Client: My target is a DUF1828 domain-containing protein from Enterococcaceae. What is its binding site like?

Consultant: It is mostly a surface of beta strands with some adjoining loops, and it mixes hydrophobic side chains with charges of both signs.

Client: Here is the target: MTQEELDVLKHHLSEDKTFIQDGYYRLRKLDETTYEFAFLVADACGATSVHPQITIEKQGDTWQAVKLLDFVSTPVETLVYSDDTSQTLTNRLEQLYQQCMKAINQ

And here is the starting nanobody: EVQLVESGGGLVQPGGSLTLSCAASGFTYSIELMAWYRQAPGKKRELVAGIIDEGITKYADSVKGRFTISRDNAKNSVYLQMNSLRAEDTAVYYCAAIERGYVRGRGDGLYWGQGTLVTVSS

The two are predicted to dock like this:
């Protein structure tokens, strides 16, 4: 994820979940080098769960997906950065970003 | 150093109850997910129950209605109340935690305890 893409997310999202088209989106800043980017779905009672939440860490001038949590999937999905998971995490982050941009533009 | 310490395992008769406890320490960030997994001999480790920071829980179908996960964020502890125990619940139970954020060099933010044995036998 580029800094420009993160800046777009920061413009549209906040640390509080925001309903956009198809569900809730959230961007939480953990520190200067770490953000959490999430899509959340509600049940009939209004409780929300992450589907997914992706932690991104600053790597030079770009932001790398380093962790994924999906509490909606069965079984619960957890991915953490390794040489074996890095491409999957990158792809899942791109998918979530494009999903969010599509929702915003609708 | 990050540590997860399980306790409360033991031998119990079918239909009995046990409470498992897990105390977590040494984390830099808050803990996003606390969970119980179990592994029976010759089987893969499976999720039993999980609870995230917002309090939402998830259970394996085989334990719904019998097991209850709860969390004490002030103590960084997670509990598993196991009721109506069956022979098929016999396994080593592992506490697991996912730290919010990412700490380079300390691990991947996914941590496991040493396990506690639960044996359900008449």
């Amino acid at each position: 994820m580029t800094q420009e893409e993160l800046d777009v997310l920061k413009h549209h999202l906040s640390e509080d979940k925001t309903f956009i088209q198809d569900g809730y989106y959230r961007l939480r800043k953990l520190d200067e080098t770490t953000y959490e980017f999430a899509f959340l779905v509600a049940d009939a009672c209004g409780a929300t769960s992450v589907h997914p939440q992706i932690t991104i860490e600053k790597q030079g001038d770009t932001w790398q997906a380093v962790k994924l949590l999906d509490f909606v999937s069965t079984p619960v999905e957890t991915l953490v950065y390794s040489d074996d998971t890095s491409q999957t995490l990158t792809n899942r982050l791109e998918q979530l970003y494009q999903q969010c941009m599509k929702a915003i533009n609708q | 150093e990050v540590q997860l310490v399980e306790s409360g395992g033991g031998l119990v008769q079918p239909g009995g109850s046990l409470t498992l406890s897990c105390a977590a320490s040494g984390f830099t960030y808050s803990i996003e997910l606390m969970a119980w997994y179990r592994q029976a001999p010759g089987k893969k480790r499976e999720l039993v129950a999980g609870i995230i920071d917002e309090g939402i829980t998830k259970y394996a179908d085989s334990v719904k209605g019998r097991f209850t996960i709860s969390r004490d964020n002030a103590k960084n502890s997670v509990y598993l109340q196991m009721n109506s125990l069956r022979a098929e619940d016999t396994a080593v139970y592992y506490c697991a935690a996912i730290e919010r954020g990412y700490v380079r060099g300390r691990g991947d933010g996914l941590y496991w305890g040493q396990g506690t044995l639960v044996t359900v036998s008449s």

Consultant: Numbering runs sequentially along each chain, without an antibody scheme. All the structures and binding effects we discuss are computed rather than measured. Each candidate is built on and compared with the reference, meaning the best design so far.

Client: In the binder's CDR3, Arg104 forms a salt bridge with target Glu57. What is your verdict on R104Y?

Consultant: Unfavourable; predicted binding goes down. No reliable pose emerges, but tyrosine is uncharged, so losing the salt bridge is the likely cost.

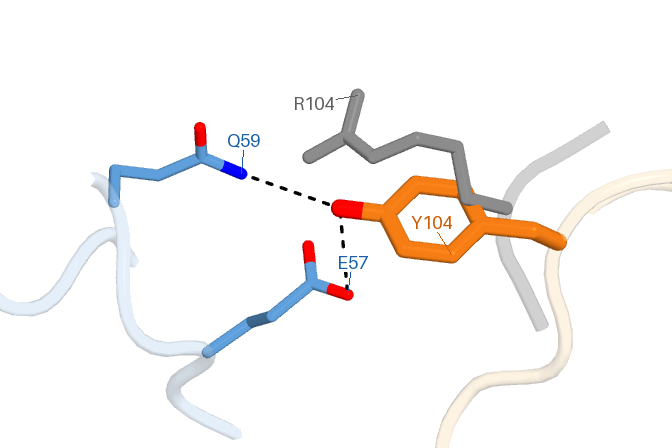
R104Y near target Glu57 and Gln59, with the old side chain gray, the new one orange and target residues blue. Only one of the repeated predictions is pictured each time, with dashes for its possible hydrogen bonds; the description keeps to bonds found in a majority of the models.

Client: Leu33 in CDR1 rests against target Phe71. Lys58 in CDR2 touches target Phe71 and Val76, and hydrogen-bonds to Thr74 and the backbone of Val72 and Ser73. Does L33F+K58S help, hurt or do neither?

Consultant: It hurts predicted binding, and the pose is uncertain. Serine may be too short to replace lysine's contacts, though either substitution could be responsible.

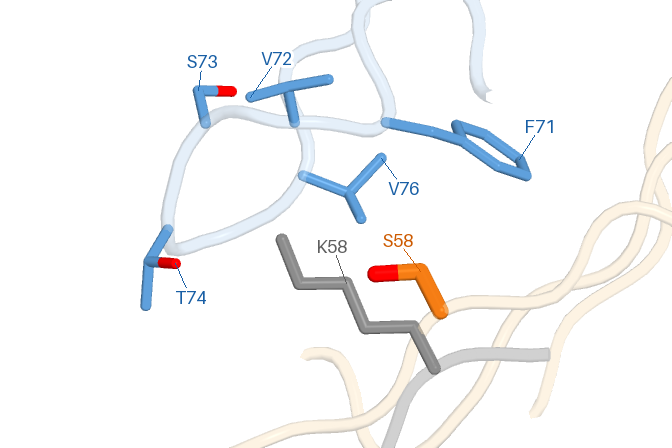
K58S beside target Phe71, Val72, Ser73, Thr74 and Val76.

Client: Arg100 in CDR3 lies against target Leu30 and forms a salt bridge with Glu36, but it is also near the target's positive Arg28. Does R100E make a better or worse binder?

Consultant: A far worse one, by prediction, with no dependable placement. Reversing the charge probably turns attraction to Glu36 into repulsion, outweighing any benefit near Arg28.

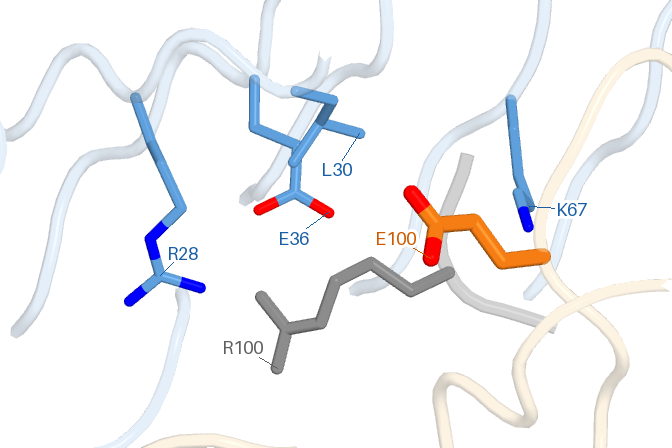
R100E among target Arg28, Leu30, Glu36 and Lys67.

Client: Binder Leu33 and Ile52, the latter in CDR2, both touch target Phe71. Is L33W+I52W worse than the reference?

Consultant: No, it is modelled as about equivalent, so the reference stays. Both tryptophans contact Phe71, while binder Ile56 and Lys58 stop packing against it. The larger rings seem to redistribute contact without a net gain.

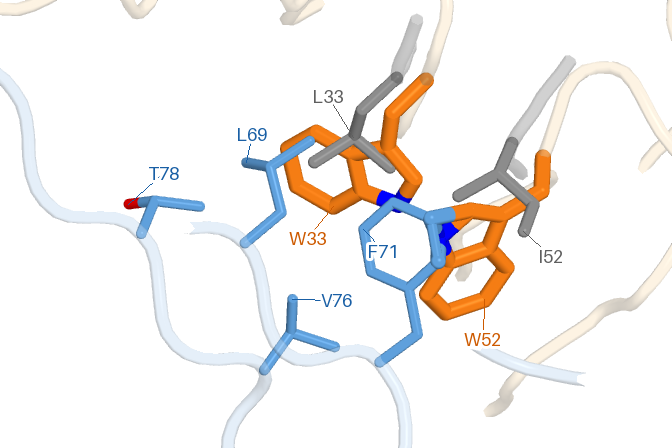
L33W+I52W with target Leu69, Phe71, Val76 and Thr78.

Client: At those same two positions against target Phe71, how do you judge L33K+I52L?

Consultant: Very unfavourable; computed binding falls sharply. Without a trustworthy pose, I can only suspect the charged lysine, which would be costly to bury against a hydrophobic ring. This pair does not separate the two effects.

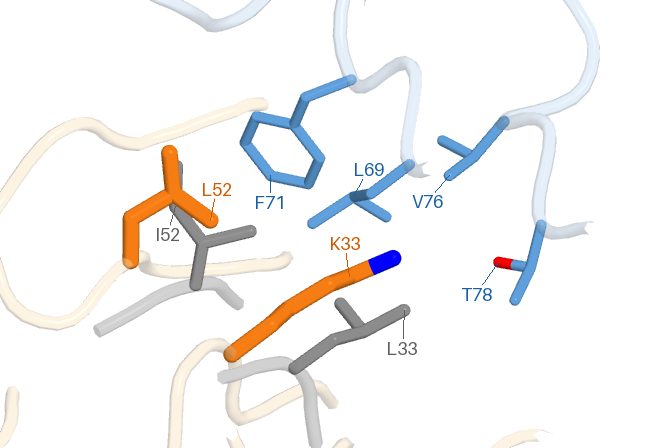
L33K+I52L with target Leu69, Phe71, Val76 and Thr78.

Client: Back at binder Arg100, which contacts target Leu30 and Glu36, how do you rate R100L?

Consultant: It hurts badly in the prediction, and the new contacts are unresolved. Leucine could suit Leu30 but cannot pair with Glu36, suggesting that hydrophobic contact alone is insufficient here.

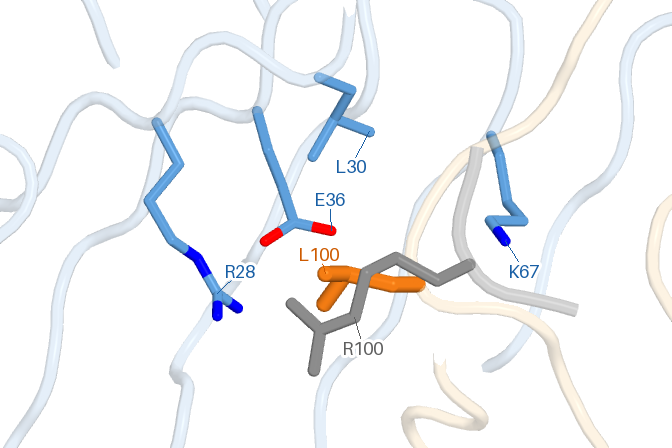
R100L near target Arg28, Leu30, Glu36 and Lys67.

Client: L33Q+R100K changes the binder's partners for target Phe71 and for Leu30 and Glu36. Better binder or worse?

Consultant: It is expected to be much worse, and no convincing complex forms in the prediction. Lysine keeps the charge but lacks arginine's reach and forked hydrogen-bonding group, while glutamine makes a hydrophobic contact polar. Either could matter.

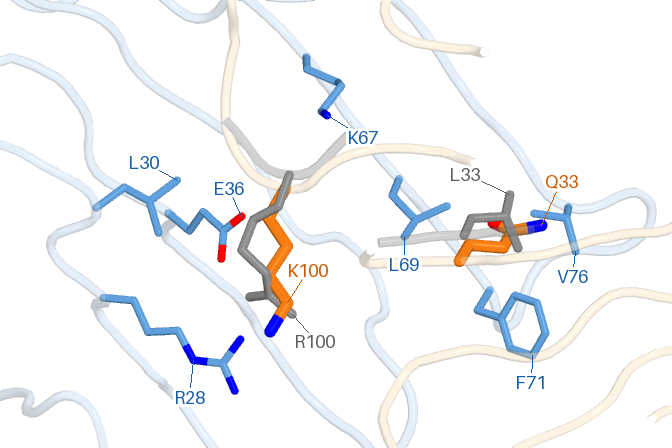
L33Q+R100K with target residues including Leu30, Glu36 and Phe71.

Client: R100Y+D108S replaces that same salt-bridging arginine and CDR3's Asp108, which touches target Val80. Is it worse than the reference?

Consultant: Yes, it is predicted to be worse. The geometry is uncertain, but losing the pairing with target Glu36 would fit the single substitutions at position 100. Serine's share is unknown.

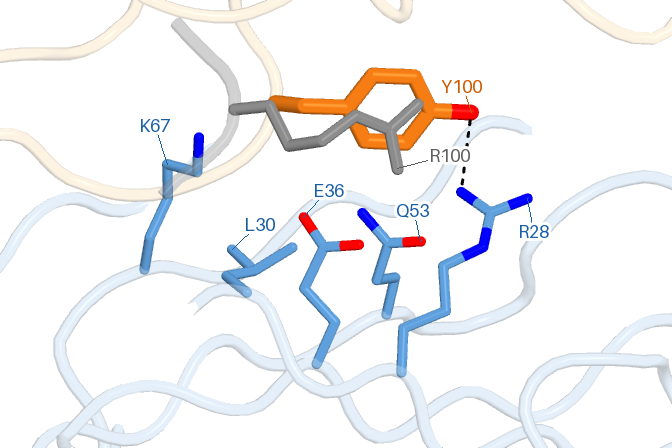
R100Y among target Arg28, Leu30, Glu36, Gln53 and Lys67.

Client: Ile98 in CDR3 sits against target Thr78. What verdict does I98M get?

Consultant: Favourable; predicted binding goes up, and this becomes the reference. Met98 keeps the Thr78 contact and also reaches target Lys67. Its longer, flexible side chain probably fits better along the hydrocarbon part of that lysine.

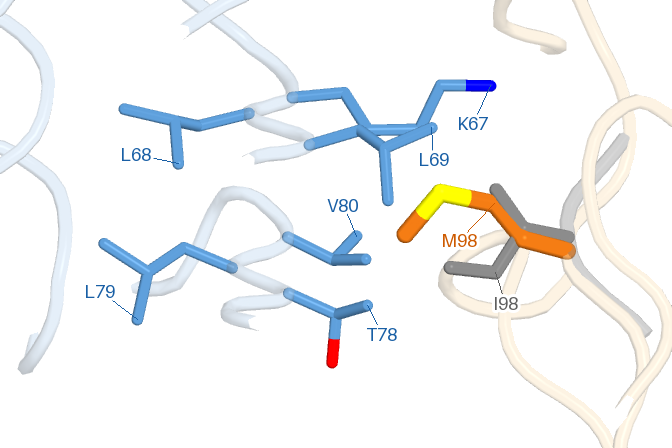
I98M beside target residues including Lys67, Leu69, Thr78 and Val80.

Client: Binder Ile52 contacts target Phe71. Does I52L alone help or hurt?

Consultant: It helps computed binding and is carried forward. Leu52 still meets Phe71, while binder Tyr102 gains contact with target Tyr81 and binder Asp108 loosens from target Val80. Different branching may let the interface settle better. This also points to lysine as the problem in L33K+I52L.

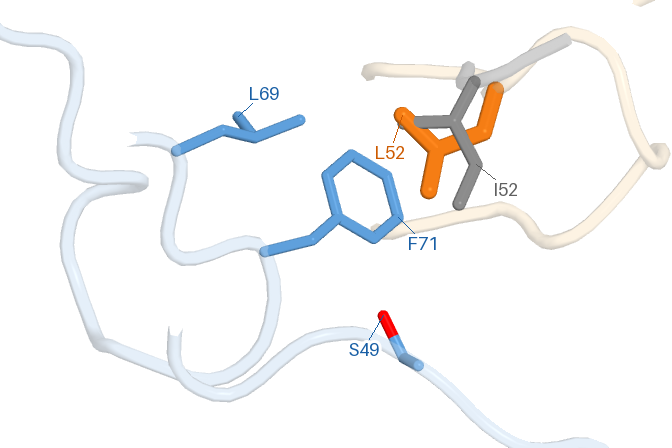
I52L near target Ser49, Leu69 and Phe71.

Client: Binder Lys58 touches target Phe71 and Val76 and hydrogen-bonds to the loop between them. Does K58M improve or weaken the binder?

Consultant: Neither; predicted binding stays comparable, and the reference is unchanged. Methionine keeps both packing contacts but loses the hydrogen bonds, suggesting that a long hydrophobic side chain can serve about as well here.

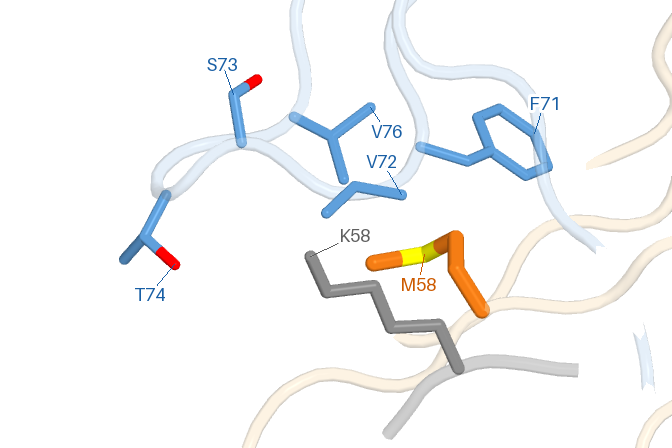
K58M beside target Phe71, Val72, Ser73, Thr74 and Val76.

Client: Binder Asp108 now only grazes target Val80. Is D108N worse than the reference?

Consultant: No, it is modelled as better, and we keep it. Asn108 only brushes target Lys67 and Val80, while binder Arg104 gains a hydrogen bond to target Gln59. The direct contacts do not really explain the gain.

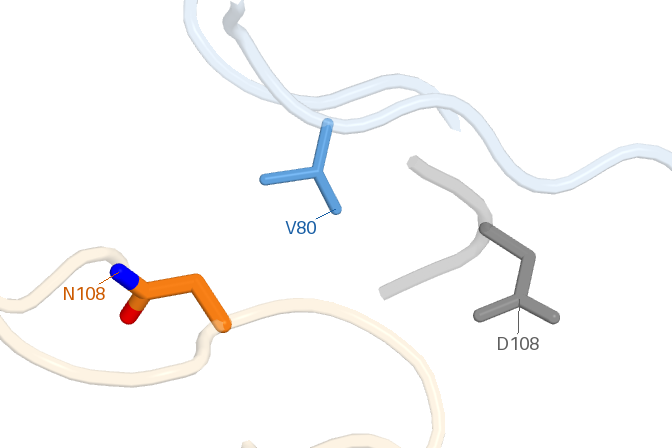
D108N near target Val80, with the old binder laid onto the new pose.

Client: Thr57 in CDR2 hardly reaches target Phe71, and Gly101 in CDR3 makes a backbone hydrogen bond to target Lys67. Your verdict on T57F+G101H?

Consultant: Neutral; computed binding is essentially flat, so neither is kept. Phe57 remains marginal to Phe71. His101 lies against target Leu30, and binder Arg100 takes over the backbone bond to Lys67. Binder Ile56 loses contact with target Ala47 and Ser49, so gains and losses may cancel.

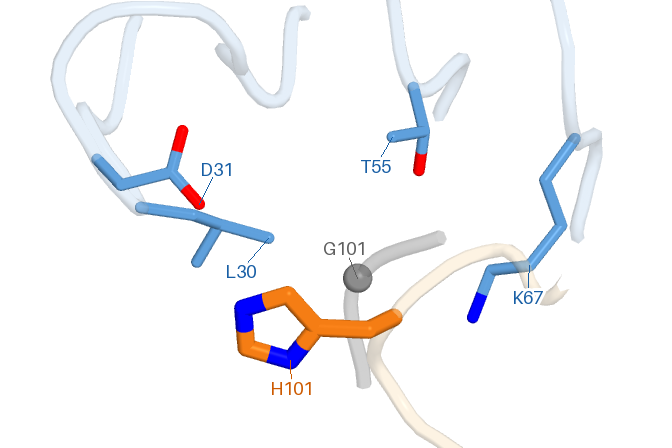
G101H among target Leu30, Asp31, Thr55 and Lys67.

Client: In this reference, CDR2's Glu54 forms a salt bridge with target Arg26. How does E54D rate?

Consultant: Neutral in the prediction, so the reference stands. The shorter aspartate holds no consistent target contact, which suggests that this bridge contributes little in this setting.

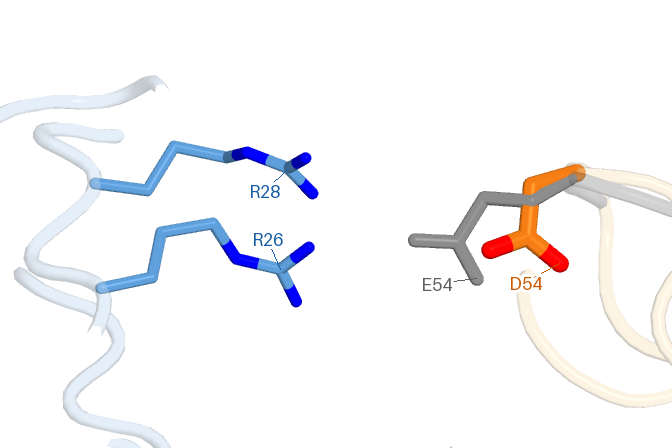
E54D beside target Arg26 and Arg28.

Client: Glu32 in CDR1 touches target Leu69 and hydrogen-bonds to Gln53, close to the target's negative Glu36. Binder Lys58 still has its loop hydrogen bonds and contacts with target Phe71 and Val76. Does E32L+K58Y give a better or worse binder?

Consultant: A better one, as predicted, and it becomes the reference. Leu32 retains Leu69, and Tyr58 retains Phe71 and Val76, although both positions lose their hydrogen bonds. Relief of repulsion from Glu36 and aromatic packing by tyrosine are both plausible reasons, but neither substitution is isolated.

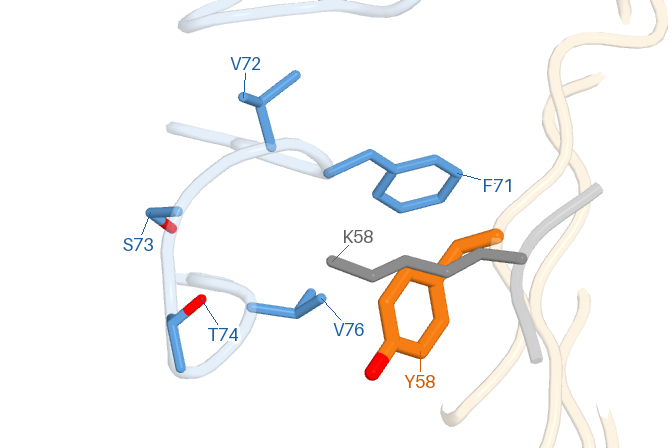
K58Y beside target Phe71, Val72, Ser73, Thr74 and Val76.

Client: Binder Glu54 now pairs with target Arg26 and Arg28, and CDR3's Tyr102 lies across target Glu57, Val66 and Tyr81. Is E54D+Y102R worse than the reference?

Consultant: Yes, its expected binding is worse, so it is set aside. Asp54 keeps both salt bridges, but Arg102 only skims target Glu57 and Lys67, and binder Arg104 loses its bridge to Glu57. Losing the aromatic packing and that neighbouring bridge is the likely cause.

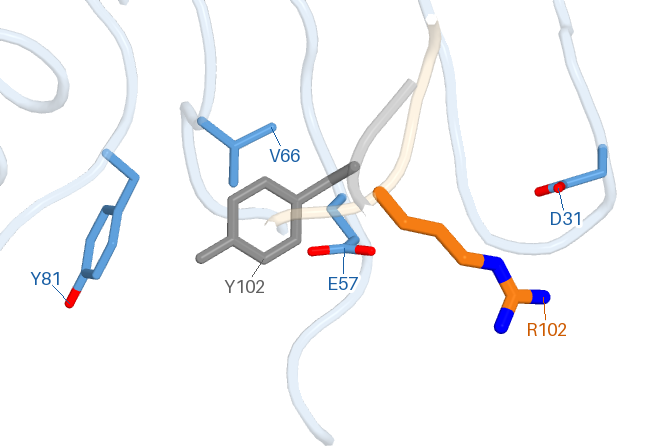
Y102R near target Asp31, Glu57, Val66 and Tyr81.

Client: Starting from those same salt bridges and tyrosine contacts, what is the verdict on E54D+Y102W?

Consultant: Favourable; predicted binding rises, and both are kept. Trp102 covers target Glu57, Val66 and Tyr81 and adds Val80. Asp54 holds both arginines, and binder Asp53 gains a bridge to target Arg28. Since the previous candidate also has Asp54, tryptophan evidently suits position 102 better than arginine, probably through its broad ring. Whether Asp54 adds anything is unresolved.

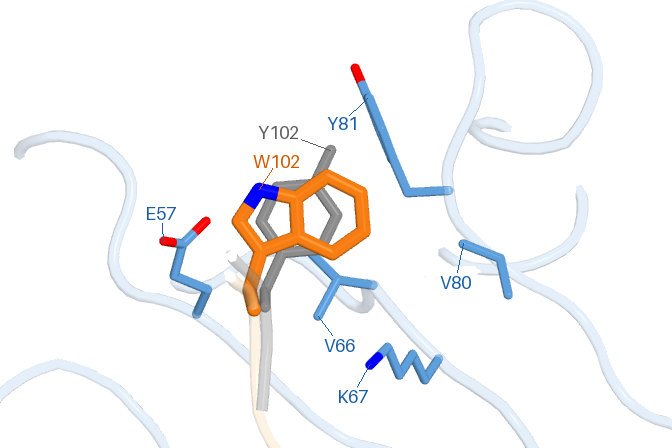
Y102W among target Glu57, Val66, Lys67, Val80 and Tyr81.

Client: Which design comes out best overall?

Consultant: That one, carrying E32L+I52L+E54D+K58Y+I98M+Y102W+D108N. It is predicted to bind far better than the start, with a confidently modelled interface.

Its sequence is: EVQLVESGGGLVQPGGSLTLSCAASGFTYSILLMAWYRQAPGKKRELVAGILDDGITYYADSVKGRFTISRDNAKNSVYLQMNSLRAEDTAVYYCAAMERGWVRGRGNGLYWGQGTLVTVSS

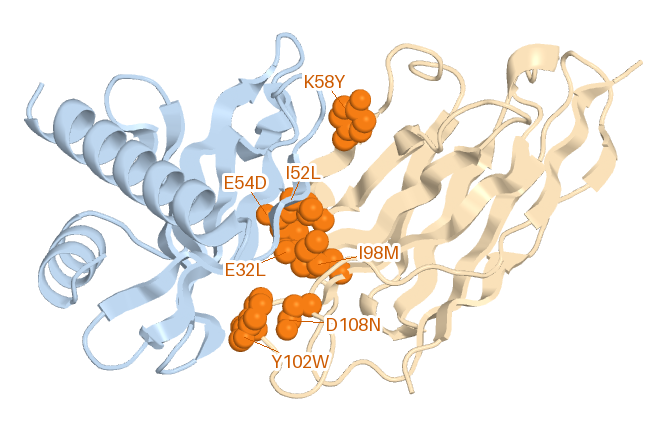
The whole final complex, with the target pale blue, the binder pale orange and side chains that differ from the start as orange spheres.

Client: So what does this target want from a binder?

Consultant: The predictions favour hydrophobic cover over target Leu69, Phe71 and Val76, supplied by binder leucines 32, 33, 47 and 52, with Ile56 and Tyr58. Fit seems to matter more than bulk, since paired tryptophans at 33 and 52 bring no gain. In CDR3, they favour flexible Met98 against target Lys67, a large aromatic at 102 over target Val66, Val80 and Tyr81, and asparagine over aspartate at 108.

Around that packing, they favour matched charges: binder Arg100 with target Glu36 above all, and binder Arg104 with target Glu57. Acidic binder residues 53 and 54 face the target's Arg26 and Arg28, though their value is less clear, and the binder backbone at 99 and 101 holds target Lys67. The predictions argue against replacing either of those binder arginines. More tentatively, because the evidence comes from paired substitutions, they also argue against a polar or charged residue at 33, a small one at 58 and arginine at 102.